The surface this binder covered was mostly helical: a hydrophobic patch of leucines and a methionine, bordered by acidic side chains, histidines and arginine. It belongs to a DUF1127 domain-containing protein from Paracoccaceae, and the 75-residue minibinder lay across it with two helices.

The target sequence: MAYISSHRTNGNVADLLAKVVATVKDALHRRTVYTRTLRELQSLNDRELNDLGMSRASLRHIAHEAAYGL

The starting binder: SSEEDRAMVVSRLRSLAAVREELEAEAAEAAGGGEEEEEAKEVVEEEMHPFFRRQMRELAEEMRARRALEELLQQ

Every structure and binding outcome here was predicted by computer, and none came from an experiment. A script chose the swaps and applied them to the working design, meaning the best binder so far.

The first design was R6M+A17F+E21D+F52I. The binder's R6 had rested on target H61 and formed a salt bridge with E65. A17 had grazed target V33, E21 had hydrogen-bonded to target H29, and F52 had sat against target E40, L41 and L44. Of the two, the starting binder and this variant, the better predicted binder was the starting one, by far. The variant could not be placed reliably on the target, and no single swap could be blamed.

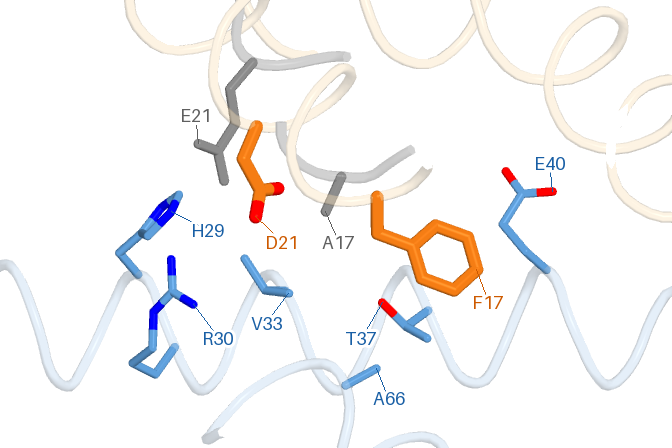
E21D and A17F near target H29, V33 and T37, with old side chains in gray, new ones in orange and target residues in blue. Each close-up shows one of several predicted models, with close polar atoms joined by dashes; a bond that most other predictions lack is treated as absent in the text.

R6Q removed the charge from the first-helix arginine that met target H61 and E65. This swap was expected to leave the complex about as stable as before, and it was not kept. Q6 only brushed H61, while binder R14 gained a hydrogen bond to the backbone of target G69. The salt bridge was apparently dispensable, or its loss was offset.

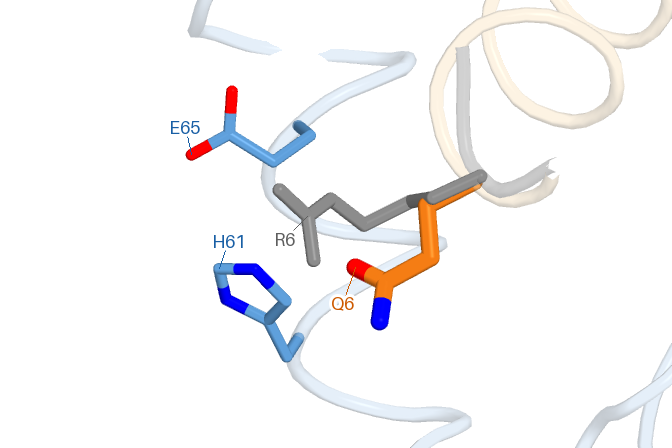
R6Q beside target H61 and E65.

V10Y put a large ring where valine had touched target E65 and A66. Here's what it did to the binder: it kept predicted affinity about level, so valine stayed. Y10 leaned on target I62 and E65. Binder R6 reached I62 too but lost its salt bridge, and R14 bonded to the target's G69 backbone, suggesting an even trade.

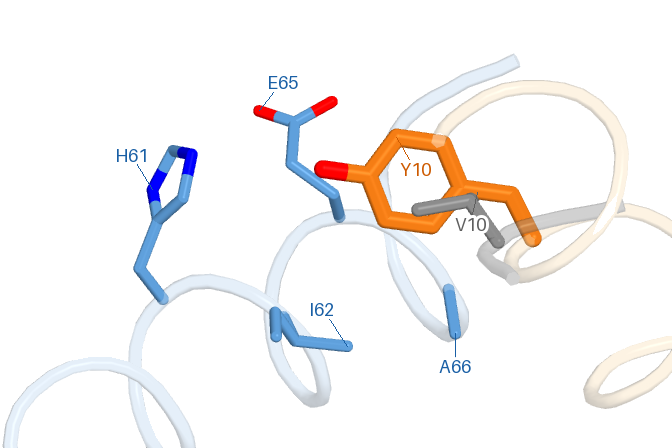
V10Y among target H61, I62, E65 and A66.

S15Q lengthened a first-helix residue that had no lasting contact with the target. According to the prediction, it made the binder better at holding the target, and this became the working design. Q15 found no steady partner either, but binder E45, on the second helix, gained a salt bridge to target R39. Any benefit was probably indirect, perhaps because glutamine favors a helix more than serine does.

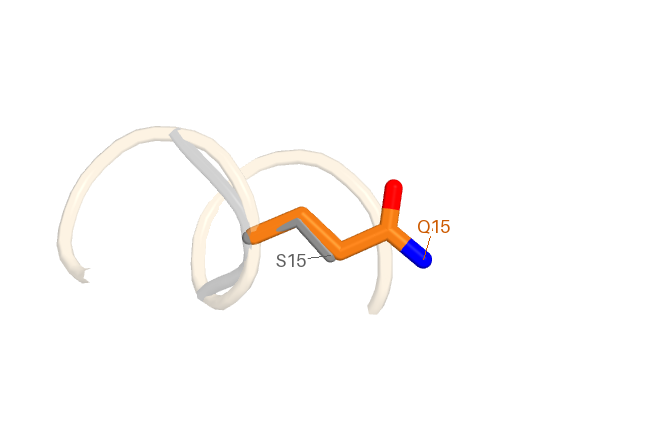
S15Q, with no target residue near enough to show.

Next came R14L+R20L+E24Y+R64D. R14 had touched target A66 and bonded to the E65 backbone, R20 and E24 had formed salt bridges with target E40 and R36 respectively, and R64 had skimmed target D51. Between this variant and the working design, the prediction strongly favored the working design. No trustworthy bound structure emerged. Stripping out several polar links while placing an acid near target D51 may have been too much together.

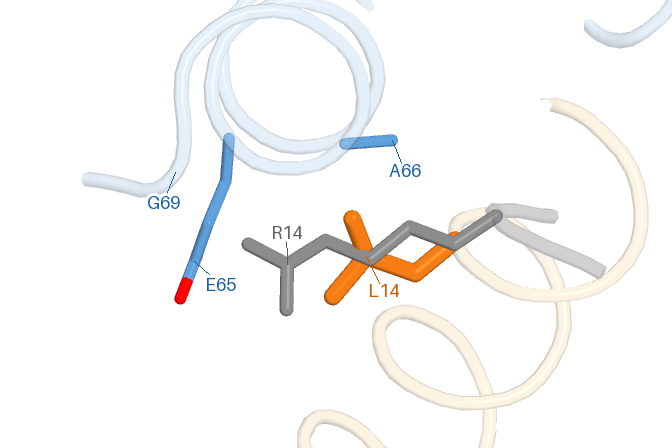
R14L near target E65, A66 and G69.

E21Q replaced the acid that lay against target H29, and hydrogen-bonded to it, with a neutral amide. The swap was expected to weaken the complex greatly. Yet Q21 kept both interactions, and binder A17 settled onto target V33, so the contacts did not explain the drop. The negative charge itself may have mattered, with target H29 and R30 nearby.

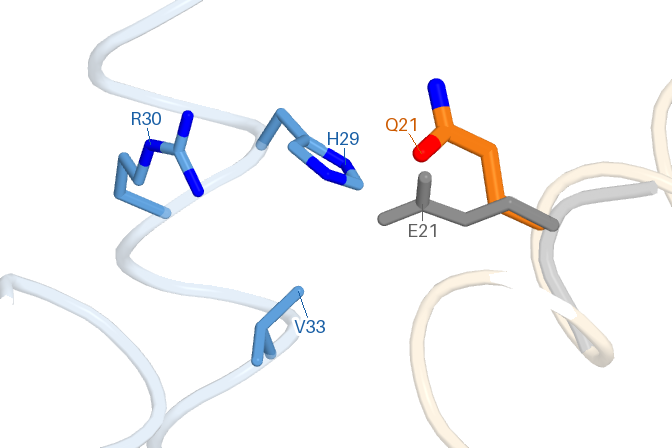
E21Q beside target H29, R30 and V33.

R14Q+A28I+F51E+M63I changed both helices. R14 had held the target's E65 backbone and A66, M63 had rested on target L52, and A28 and F51 had no regular partners. The effect on this binder was a rise in predicted affinity, and all four swaps joined S15Q in the working design. Q14 still touched A66, without the hydrogen bond, and I63 kept a hydrophobic side chain on L52. I28 and E51 stayed off the interface. No new contact accounted for the gain, and no swap could be credited alone.

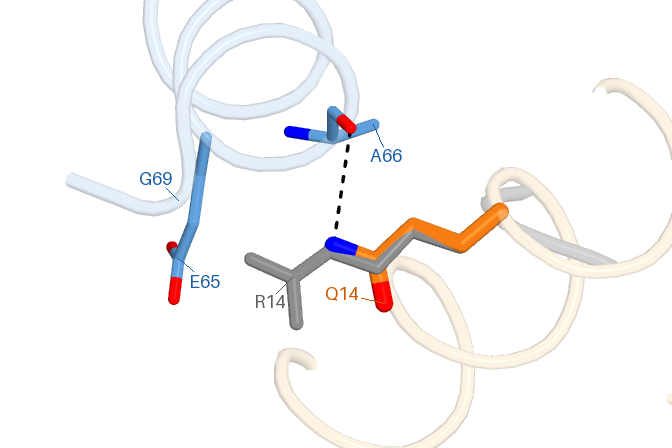
R14Q next to target E65, A66 and G69.

E45F placed an aromatic ring at a second-helix position that by now only grazed target R39. In the prediction, it made the binder far worse at holding the target. Contacts nevertheless grew: F45 lay on target R39 and E40, and binder K41, E42 and H49 engaged target R36, R39 and E40 respectively. Plausibly, this charged stretch of the target suited an acid better than a greasy ring, however much surface the ring covered.

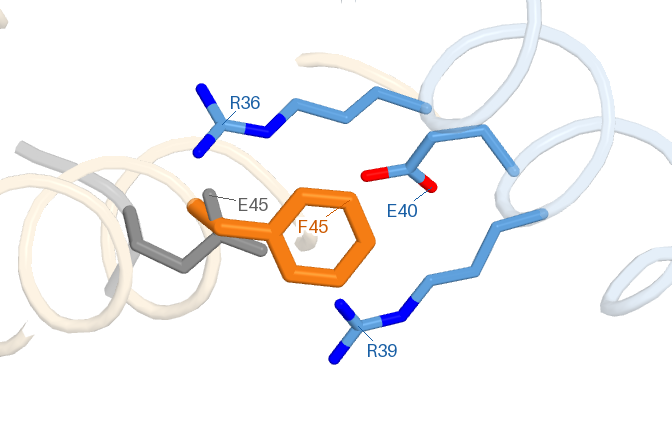
E45F with target R36, R39 and E40.

In V10S+A17L+E24F+R53Y, the old V10 had touched target E65 and A66, A17 had skimmed target V33, and E24 and R53 had formed salt bridges with target R36 and E48. Of the two binders, the working design was computed to be much the better. The variant had no dependable placement, possibly because uncharged rings could not replace either salt bridge.

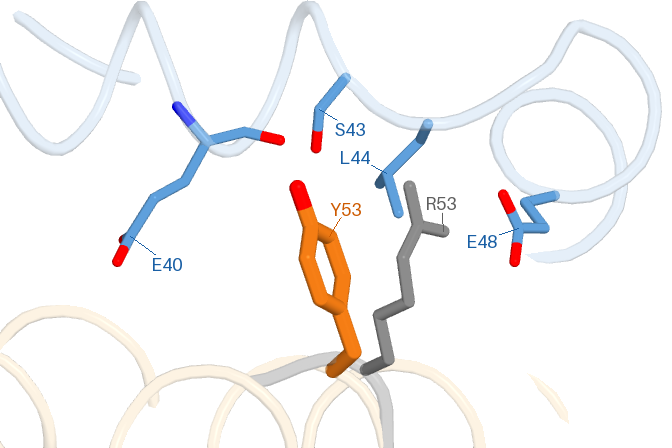
R53Y, overlaid on the earlier design's pose, near target E40, S43, L44 and E48.

R6Y+V9T+E24R+F52M altered the binder residues that met, in order, target H61, M54, R36 and the patch around L41 and L44. The set was expected to weaken the complex severely, and its contacts could not be modelled with confidence. An arginine facing target R36 would invite repulsion, and threonine and methionine may have filled the hydrophobic sites less well, though these effects were not separated.

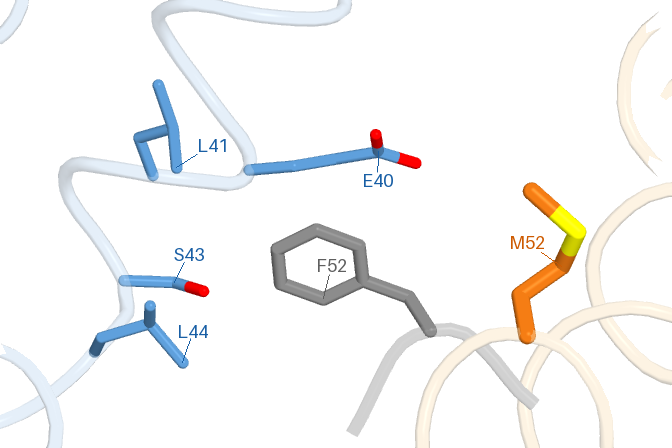
F52M, superimposed on the earlier design's pose, with target E40, L41, S43 and L44.

Another design combined R6V+A17R+R20F+F52H. R6 had bonded to target H61, A17 had brushed target V33, R20 had spanned target R36 and E40, and F52 had covered target E40, L41 and L44. Here's what the combination did: it sharply lowered predicted affinity. How it would sit on the target was unclear. A polar histidine against leucines and a bulky arginine beside V33 were both plausible liabilities.

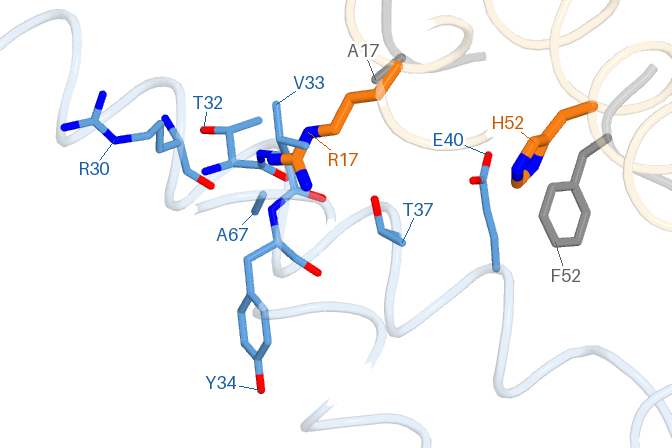
F52H and A17R, laid over the earlier design's pose, near target V33, Y34, T37 and E40.

R6Q+R20H+A60K+R66F again changed the partners of target H61, R36 and E40, along with A60, which touched target D51, and R66, which had no steady contact. According to the prediction, the binder became no better or worse at holding the target, so the working design stood. Q6 bonded to H61 and touched target I62, H20 hydrogen-bonded to R36, and K60 stayed on D51. Binder H49 picked up E40, while V10 and M56 lost target A66 and L44. Relief from having two arginines side by side may have balanced the lost salt bridge at position 20.

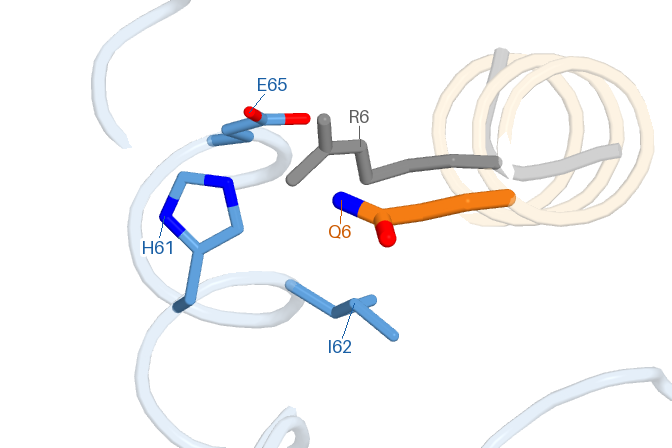
R6Q beside target H61, I62 and E65.

E21D shortened the acid that lay on target H29 and bonded to it. Neither the variant nor the working design was clearly the better predicted binder, and the swap was not adopted. D21 gave up the close packing but kept the hydrogen bond. Set beside E21Q, this suggested that charge mattered more here than length.

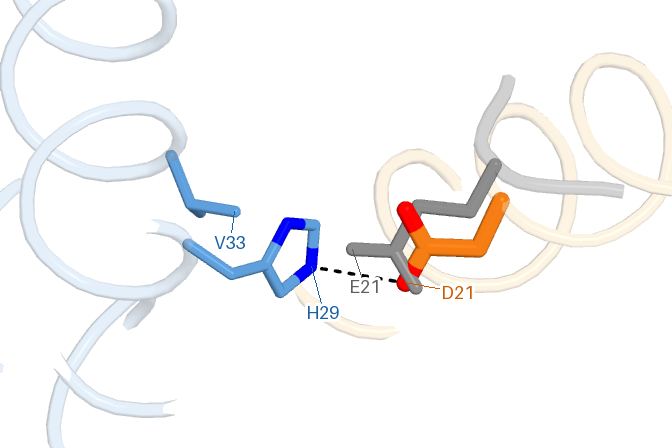
E21D with target H29 and V33.

R6K+R20M+A60F+R67Q replaced R6 at target H61, R20 at target R36 and E40, A60 at target D51, and R67, which just reached target G53. These swaps were expected to leave the complex much weaker. With no reliable structure the cause stayed open, although a rigid ring beside the acidic D51 might have fitted less easily than alanine or flexible lysine.

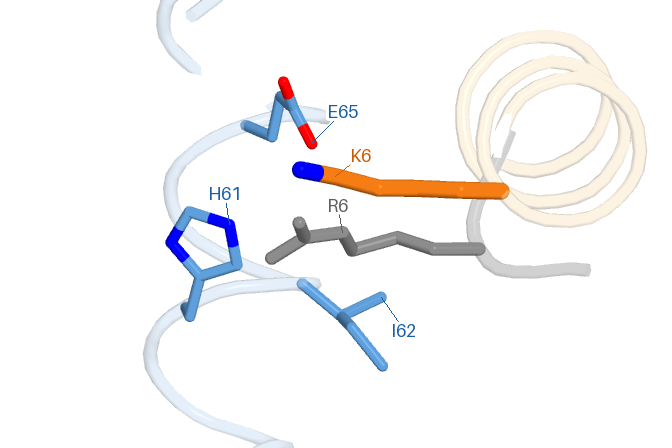
R6K near target H61, I62 and E65.

Then came R6Q+E21D+K41L+E45D. R6 and E21 had bonded to target H61 and H29, K41 had no steady partner, and E45 had grazed target R39. What this set did was raise predicted affinity, making it the working design. Q6 rested on target I62, D21 kept its bond to H29, and neither L41 nor D45 held a lasting contact. Binder H49 bonded to target E40 as R20 lost its salt bridge there. V9 gained target L52, while V10 and M56 lost target A66 and L44. Since R6Q and E21D had each been neutral alone, the gain may have come from the other swaps or from the combination.

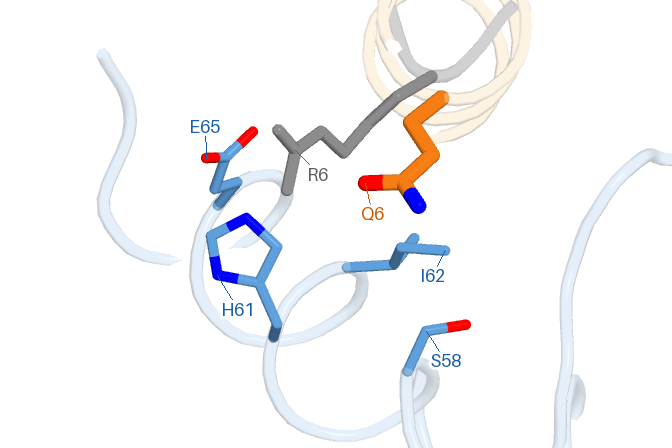
R6Q among target S58, H61, I62 and E65.

D5F+H49Y+F52N+R67T changed D5 and R67, both lightly touching the target around L52 and G53, plus H49, bonded to target E40, and F52, seated on target E40, L41 and L44. By the prediction, it left the binder far worse at holding the target, with no convincing bound arrangement. Putting a small polar asparagine against the leucines was a likely contributor, but the other swaps could not be ruled out.

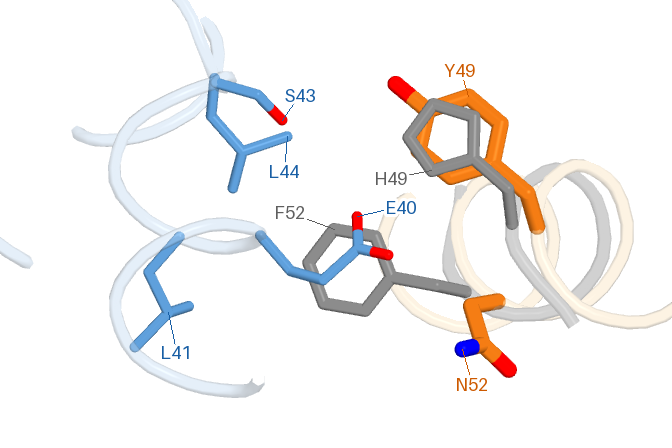
F52N and H49Y, overlaid on the earlier design's pose, with target E40, L41, S43 and L44.

The best design overall carried R6Q+R14Q+S15Q+E21D+A28I+K41L+E45D+F51E+M63I. It was predicted to bind far better than the starting binder, through a confidently modelled interface.

Its sequence: SSEEDQAMVVSRLQQLAAVRDELEAEAIEAAGGGEEEEEALEVVDEEMHPEFRRQMRELAEEIRARRALEELLQQ

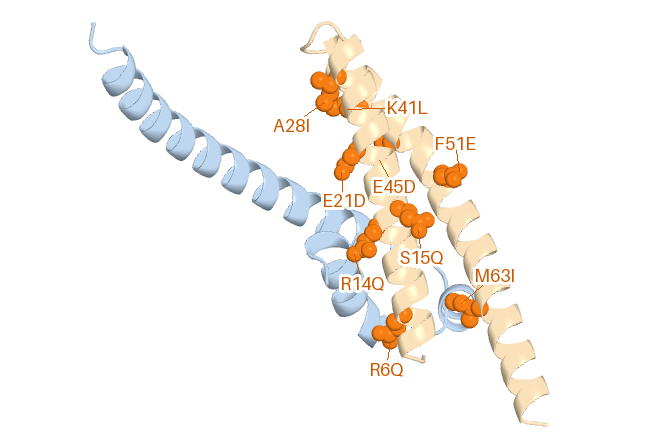
The whole final complex, with the target in pale blue, the binder in pale orange and side chains that differ from the start as orange spheres.

For this target, the predictions favored a hydrophobic center built from both binder helices. L13 lay on target T37, L41 and A66, F52 covered target L41 and L44, and V9, M56, L59 and I63 gathered around target L52. Every design that replaced F52 fared far worse, although none changed it alone.

Around that center they favored polar partners: an acid of either length at binder position 21 for target H29, Q14 for the target's E65 backbone, H49 for target E40 and R53 for target E48. Binder position 6 did not need a charge, and position 10 accepted tyrosine. The clearest things to avoid were a neutral amide at 21 and phenylalanine at 45, both of which cut predicted binding despite added contacts. Replacing several interface residues at once usually went badly, while every predicted gain included a swap at a position with no steady target contact.